The target is a PaaI family thioesterase from Hymenobacteraceae.

Target sequence: METTNLQPEYYSAFNQPISGLDYLTVIMNGNIPYPPLLQTLDFKAVNITEGEVVFSFIPQLLHNNSINTVHGGVISAILDTAMGCALHSTLPAGTSYTTIELKTNFLRAVTLKSGELRAIGKIIYLGGQTALTEAQLLDTQNRLFAHGVSTCLIFKI

Starting binder sequence: SRTKQDEKDAKAIRIFRSALKRNMKKGNLAAARLAKKYLLATLRRKIARDGDPADKKLLRYVETLLQ

Structure prediction before any mutation:
């Protein structure tokens, strides 16, 4: 795909008419563009399985706060992406979700020298209307940089 | 590799084709047109690499849908 499409109907139509697993698969495989925020922050899908997904990024200047560490909002964004997509990967076509709580614990500073970071998102509890998810942000040596939990509301479209 | 990309595109073709059929049957024309858009793009890219005759037939058929 050469052209990025930022229109709401573009991304909404794919979330609604196909399963979450299929949607994330075609995103990871490059058959449709990433959602705009993931493009802007340069996040990449690394692994997609039902109930567990991995996203990664390499720290760049665009991610930094004023003290040369990666902004906590960016760290929260990749954890949220991994957690929401872990849930999404279990949902059938016509079912969607929205995050209603996101908590992040920042455990080690991430810098331009940290190298590639992976956010591993997993489902902890999956109910009919709610889900609890968890994610870890790790480097290539499996050192833990951040941890997140999220509650999501599940609904039919 | 070319073989790896062909496998990814074949999977995407199956996904988009199923989505197109399902949404046409349901009358969700916006979703069907979006599925058609990405199905055509994926088919054209794969045909350019490997010239698969089955994909060419599918491309011609899909082009007639949702006129």
């Amino acid at each position: 795909m050469e052209t990025t499409n930022l229109q709401p109907e573009y991304y909404s139509a794919f979330n609604q008419p196909i399963s979450g697993l299929d949607y994330l698969t075609v995103i990871m495989n490059g058959n449709i563009p990433y959602p705009p925020l993931l493009q802007t922050l340069d996040f990449k899908a690394v692994n997609i399985t039902e109930g567990e997904v991995v996203f990664s990024f390499i720290p760049q200047l665009l991610h930094n706060n004023s003290i040369n560490t990666v902004h906590g909002g960016v760290i929260s964004a990749i954890l949220d992406t991994a957690m929401g997509c872990a849930l999404h990967s279990t949902l059938p076509a016509g079912t969607s979700y929205t995050t209603i709580e996101l908590k992040t614990n920042f455990l080690r500073a991430v810098t331009l020298k940290s190298g590639e970071l992976r956010a591993i998102g997993k489902i902890i509890y999956l109910g009919g209307q709610t889900a609890l998810t968890e994610a870890q942000l790790l480097d290539t040596q499996n050192r833990l940089f951040a941890h997140g939990v999220s509650t999501c509301l599940i609904f039919k479209i | 590799s070319r073989t790896k990309q062909d496998e990814k595109d074949a999977k995407a073709i199956r996904i988009f084709r199923s989505a197109l059929k399902r949404n046409m049957k349901k009358g969700n024309l916006a979703a069907a047109r979006l599925a058609k858009k990405y199905l055509l793009a994926t088919l054209r890219r794969k045909i350019a690499r490997d010239g698969d005759p089955a994909d060419k037939k599918l491309l011609r058929y899909v082009e007639t849908l949702l006129q």

Every structure here is computed, and every verdict on binding is a prediction drawn from those structures rather than a measurement.

Is K8→E + D9→S predicted to improve, impair or maintain binding? In the binder's first helix, K8 rests against target N29 and D9 hydrogen-bonds to target N31.

It is predicted to impair binding, and the starting design remains the incumbent. The mutant has no reliable modelled pose. Reversing one charge and shortening a hydrogen-bonding side chain could each disturb the contacts with these asparagines.

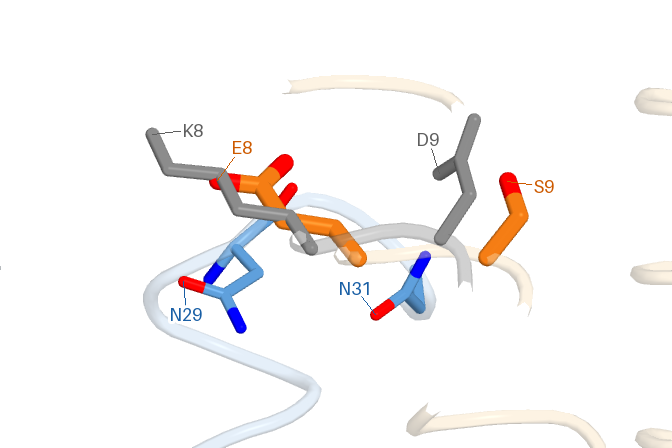
K8→E + D9→S near target N29 and N31, with old side chains gray, new ones orange and target residues blue. Throughout, dashed lines are the polar contacts of just the one model drawn; the text goes by what most predictions agree on, which may be fewer bonds.

Would A19→V + A31→G + L34→E be predicted to bind better or worse than the incumbent? Binder A19 grazes target P17 and I18. In the second helix, A31 meets target P17, and L34 lies against target Y10, A13 and F14.

Worse, by prediction. V19 reaches target F14 and I18, and E34 hydrogen-bonds to the target's A13 backbone, but G31 only brushes that alanine. Lost packing and glycine's poor helix-forming tendency may outweigh the gains.

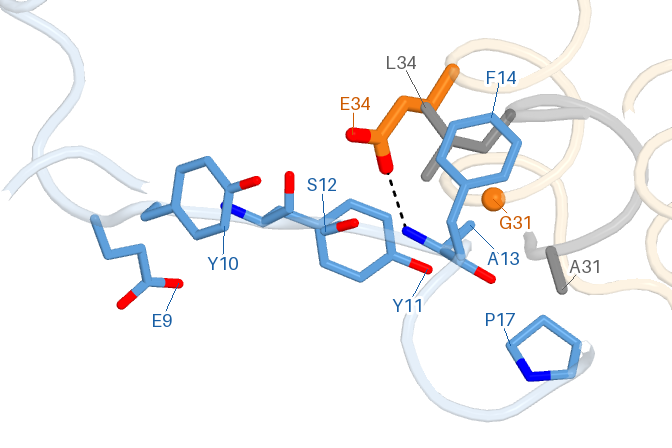
L34→E and A31→G beside target residues E9 to F14 and P17.

Can I order A12→L + N23→I without worrying about losing predicted binding? Both lie in the binder's first helix, A12 against target N31 and N23 just within reach of target P17.

No, predicted binding drops sharply, and no dependable pose emerges. Leucine may be too large for alanine's space, though the loss of polar N23 could also matter.

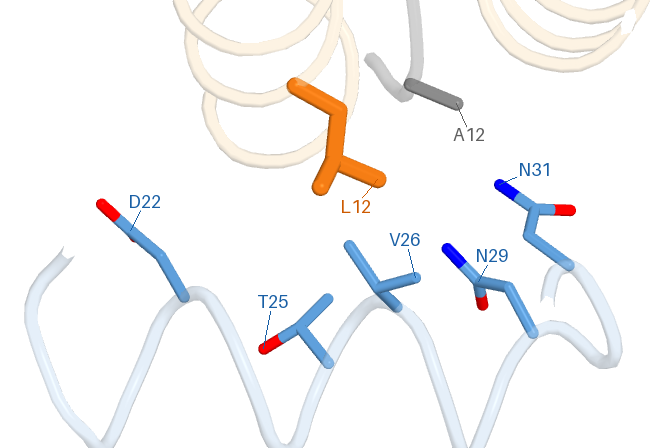
A12→L near target D22, T25, V26, N29 and N31.

How would you characterise the impact of A12→Y + A35→G on the bound state? Binder A12 touches target N31, while A35, in the second helix, has no lasting target contact.

The modelled bound state is strongly destabilised, and the binder's placement is uncertain. Crowding at binder position 12 is again plausible, but glycine could also loosen the second helix.

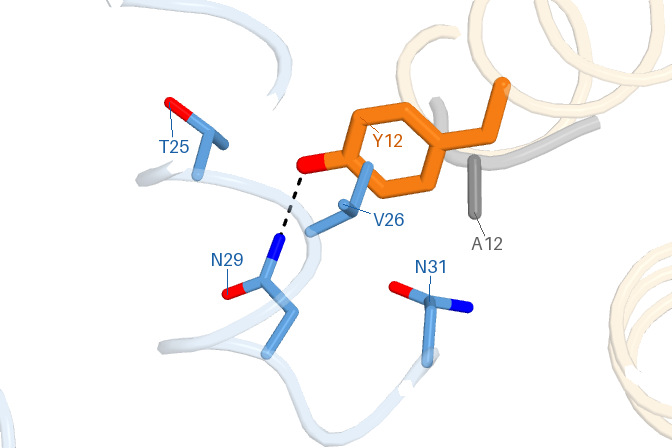
A12→Y near target T25, V26, N29 and N31.

Should N23→Q + Y38→F improve, impair or maintain predicted binding? Binder N23 skims target P17, and Y38, in the second helix, sits against target Y10, F14 and I32.

It is expected to maintain binding, so the incumbent stays. F38 keeps all three partners and adds target P33, Q23 settles on target P17, and binder A31 shifts from that proline to target A13. The ring at position 38 seems to matter more than its hydroxyl.

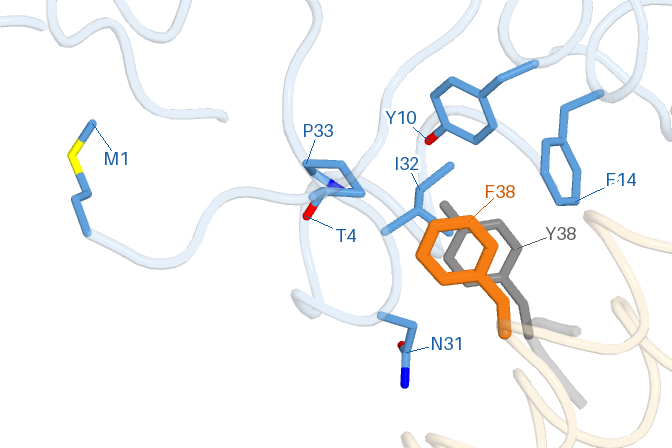
Y38→F among target Y10, F14, I32 and P33.

Would K8→L + D9→T + L34→F be expected to bind better or worse? Binder K8 and D9 engage target N29 and N31 respectively, and L34 contacts target Y10, A13 and F14.

Neither; predicted binding is about the same, and the incumbent is kept. L8 still meets target N29, T9 loses the hydrogen bond, and F34 moves to target S12, P17 and I32. That hydrogen bond appears dispensable here, unless the other mutations compensate.

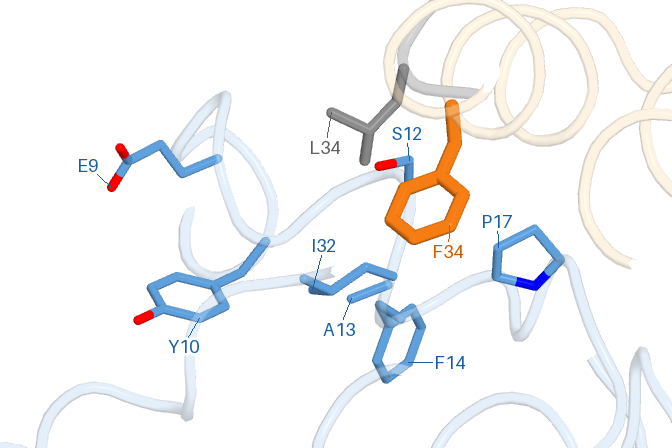
L34→F with target Y10, S12, A13, F14, P17 and I32.

Is A12→E + A19→Q safe to order? These small binder residues face the target from the first helix, A12 touching its N31 and A19 grazing its P17 and I18.

No, binding is expected to fall steeply, with no trustworthy pose. Both mutations put longer, polar side chains near the target, where they may lack room or shed water without finding partners.

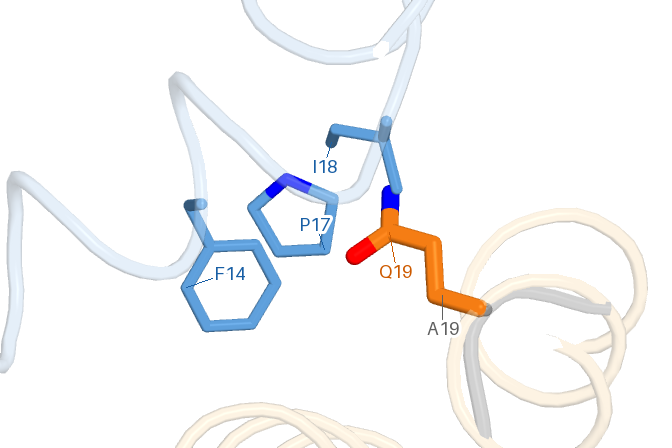
A19→Q laid onto the earlier design's pose, near target F14, P17 and I18.

What does I15→H + F16→L + Y38→W do to the bound state? Binder I15 contacts target I18 and D22, F16 contacts target F14, V26 and I32, and Y38 contacts target Y10, F14 and I32.

The bound state is predicted to be greatly destabilised, and no clear pose forms. Three residues covering the target's hydrophobic patch change shape at once, so none can be singled out.

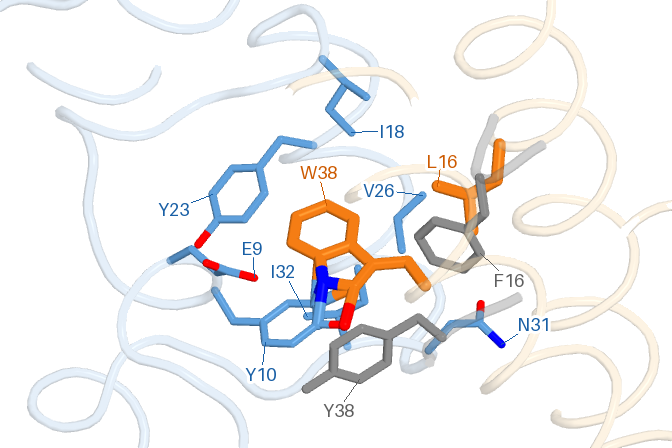
Y38→W and F16→L near target Y10, I18, V26 and I32.

Is F16→H + R45→Q likely to improve, impair or maintain modelled binding? Binder F16 nestles against target F14, V26 and I32, while R45, in the second helix, lightly touches target N31.

It is predicted to impair binding severely, leaving the pose unresolved. Histidine keeps a ring but brings polar nitrogens into greasy surroundings, a plausible cost alongside whatever the arginine contributed.

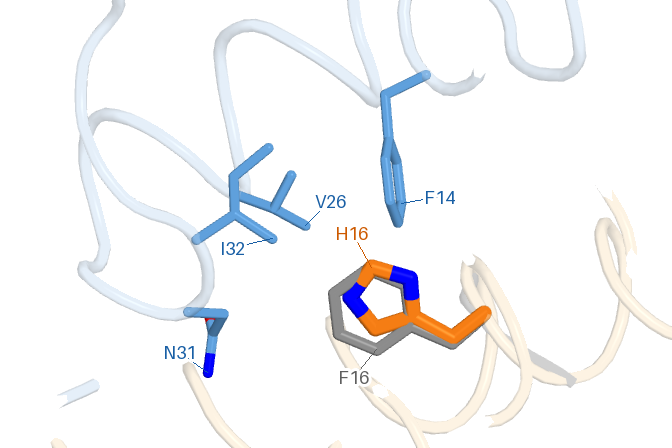
F16→H laid onto the earlier design's pose, by target F14, V26, N31 and I32.

Is Y38→T + R45→L predicted to bind better or worse than the incumbent? Binder Y38 spans target Y10, F14 and I32, and R45 brushes target N31.

Worse, according to the prediction, which yields no reliable pose. Threonine probably cannot cover the same surface as a ring, although the change at position 45 may share the blame.

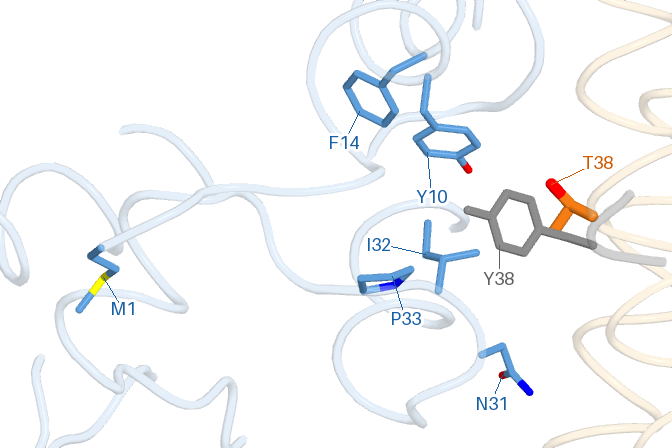
Y38→T near target Y10, F14, I32 and P33.

Can I order A12→R + Y38→N and count on predicted binding to hold? Binder A12 adjoins target N31, and Y38 lies on target Y10, F14 and I32.

No, predicted binding falls a long way, and the binder finds no convincing position. The mutant combines two suspected liabilities: bulk at position 12 and a small polar residue at 38.

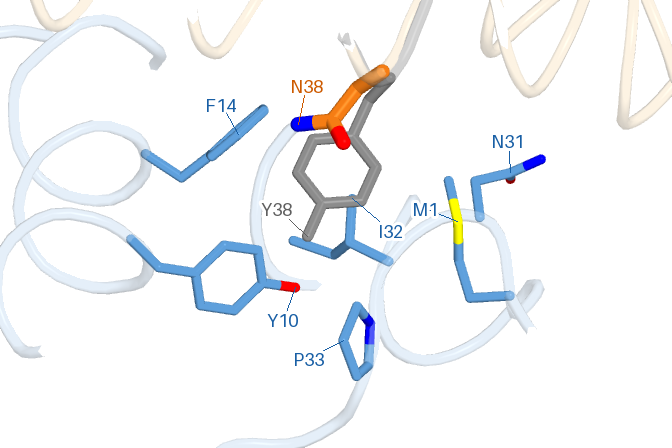
Y38→N laid onto the earlier design's pose, near target Y10, F14, I32 and P33.

How does F16→L + L34→E affect the bound state? Binder F16 touches target F14, V26 and I32, and L34 touches target Y10, A13 and F14.

The modelled bound state is strongly stabilised, and this mutant becomes the incumbent. L16 keeps only target F14, while E34 lies against target E9 and Y10. Binder A31 leaves target P17, but A19 gains target F14, R22 packs against target P17, and N23 hydrogen-bonds to the target's A13 backbone. The smaller leucine may let the first helix seat differently. Both mutations appeared earlier in losing mutants, so their value seems to depend on what accompanies them.

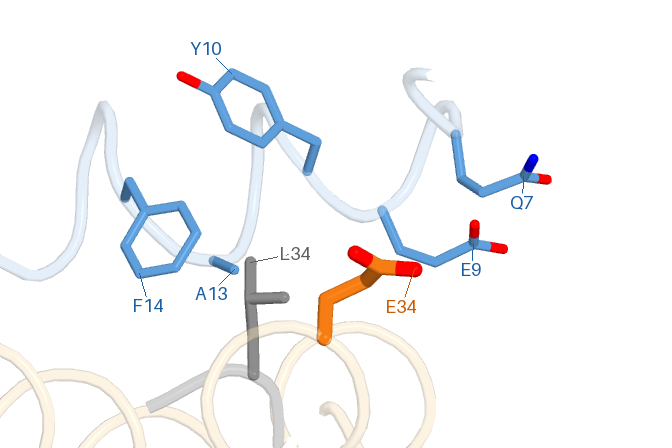
L34→E beside target Q7, E9, Y10, A13 and F14.

Is A12→E + Y38→F expected to improve, impair or maintain binding? In the new incumbent, A12 still meets target N31, and Y38 contacts target Y10, F14, I32 and P33.

It greatly impairs computed binding, and no firm pose is found. Since F38 was tolerated earlier, albeit in another background, suspicion falls on glutamate at binder position 12.

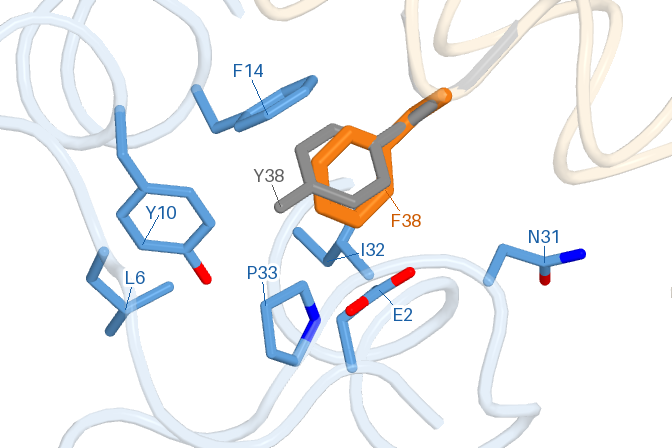
Y38→F laid onto the earlier design's pose, near target Y10, F14, I32 and P33.

Would A31→Q + Y38→I be predicted to bind better or worse? Binder A31 now rests on target S12 and A13, and Y38 on target Y10, F14, I32 and P33.

Far worse in the prediction, with no credible pose. Isoleucine is hydrophobic, but its branched shape may be a poor substitute for a flat ring. This pair alone cannot separate that from the glutamine's effect.

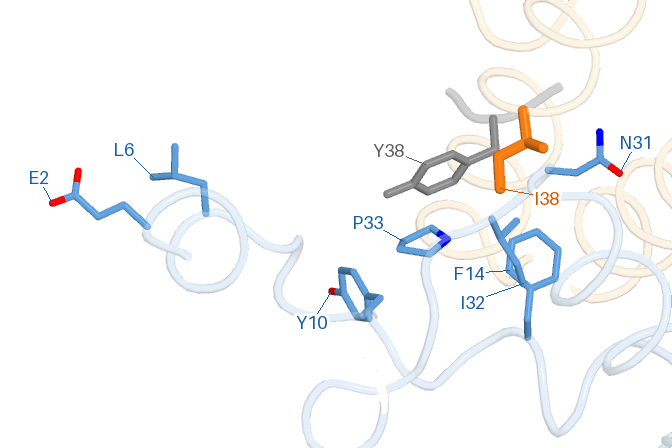
Y38→I near target Y10, F14, I32 and P33.

Could I order A12→G + A31→Q without fear of losing predicted binding? Binder A12 sits against target N31, and binder A31 against target S12 and A13.

Yes, predicted binding improves, and this mutant is the new incumbent. G12 only grazes target V26 and N31, and Q31 contacts target A13. Binder Q5 and R45 gain hydrogen bonds to the backbones of target N29 and G30 respectively, while binder T42 loses one to target N31. Removing the methyl may let this part of the target approach more closely, consistent with the losses whenever position 12 grew. Q31 is evidently tolerable, which points to I38 in the previous mutant.

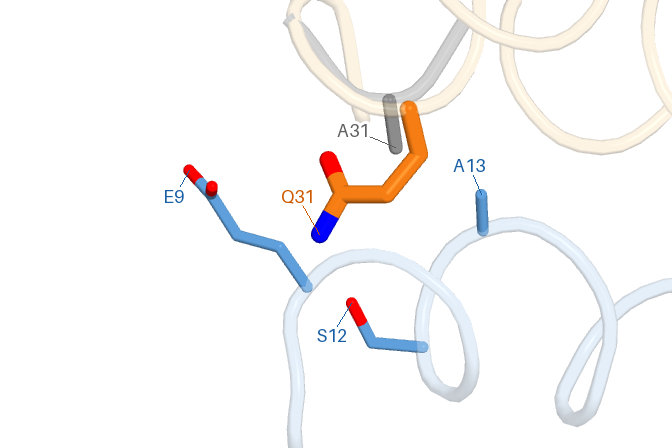
A31→Q beside target E9, S12 and A13.

What is the impact of Q5→Y + Q31→R on the bound state? Binder Q5 hydrogen-bonds to the target's N29 backbone, and Q31 touches target A13.

The bound state is predicted to be destabilised. Y5 makes no persistent contact, whereas R31 hydrogen-bonds to the target's Y11 backbone and lies along its Y11, S12 and A13. Those gains may not repay the lost bond at position 5, or the long arginine may carry its own cost.

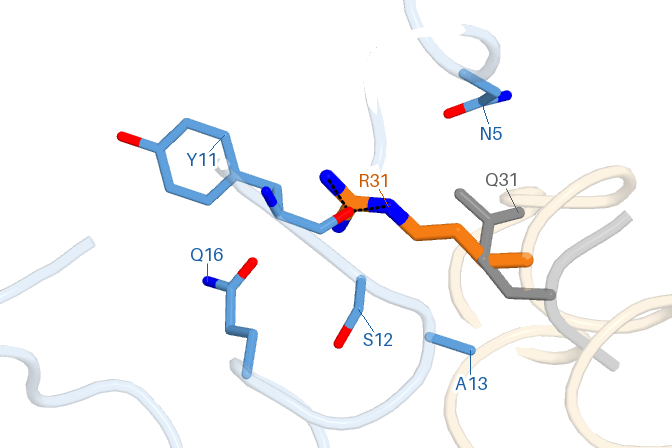
Q31→R beside target Y11, S12 and A13.

Is S18→R + K26→A + Q31→N expected to improve, impair or maintain binding? Binder S18 and K26, both in the first helix, have no consistent target partners, and Q31 contacts target A13.

It is predicted to improve binding, and the mutant takes over as incumbent. R18 forms a salt bridge with target D22. Binder N31 hydrogen-bonds to target S12 and packs against it and A13, while A26 stays clear of the target. The two new polar interactions plausibly explain the gain, though neither is tested alone.

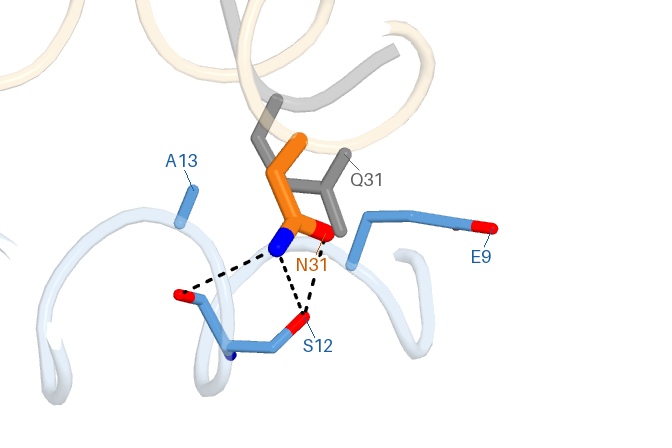
Q31→N beside target E9, S12 and A13.

Would I15→Y + N23→Q be expected to bind better or worse than the incumbent? Binder I15 fits against target I18, D22, T25 and V26, and N23 hydrogen-bonds to the target's A13 backbone.

Much worse, by prediction. Y15 hydrogen-bonds to target F14 and Q16 and reaches target Y23 and I32, while Q23 bonds to the target's S12 backbone. However, binder R18 loses its salt bridge, Q5 its hydrogen bond and A19 its contact with target F14. Since Q23 was tolerated earlier, the bulky tyrosine is the likelier cause, perhaps by displacing the first helix.

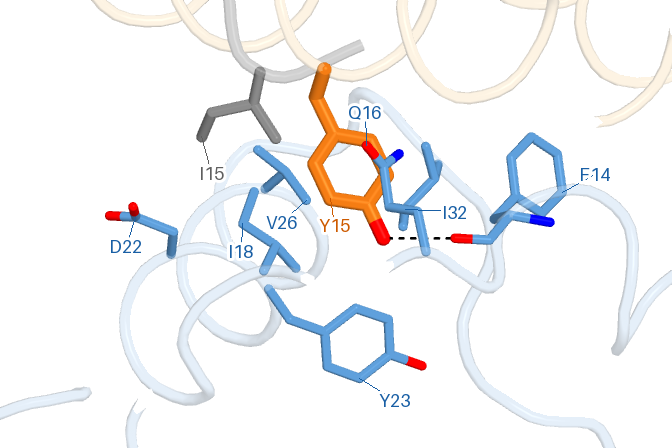
I15→Y among target F14, Q16, I18, D22, Y23, V26 and I32.

The best design carries A12→G + F16→L + S18→R + K26→A + A31→N + L34→E. It has a confidently modelled interface and is predicted to bind far better than the starting design.

Final binder sequence: SRTKQDEKDAKGIRILRRALKRNMKAGNLANAREAKKYLLATLRRKIARDGDPADKKLLRYVETLLQ

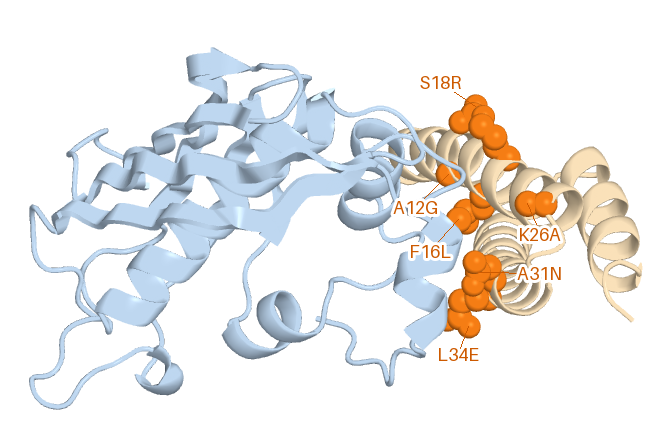
The final complex, with the target pale blue, the binder pale orange and the side chains that differ from the start as orange spheres.

For this target, the predictions favor a hydrophobic centre of well-fitted side chains. Binder I15 covers target I18, D22, T25 and V26, L16 and small A19 meet target F14, and a tyrosine or phenylalanine at 38 lies on target Y10, F14, I32 and P33. Position 12, facing target N31, does best very small.

Around that centre they favor polar partners: binder R18 for target D22, N31 for target S12, and Q5, R22, N23 and R45 for the target backbone at N29, P17, A13 and G30 respectively. Glutamate at binder 34, along the target's Q7, E9, Y10 and A13, is favored in combination with L16. Although no mutation was tested alone, the predictions argue against anything larger than alanine at binder position 12, against histidine or tyrosine at 15, against histidine at 16, and against giving up the ring at 38.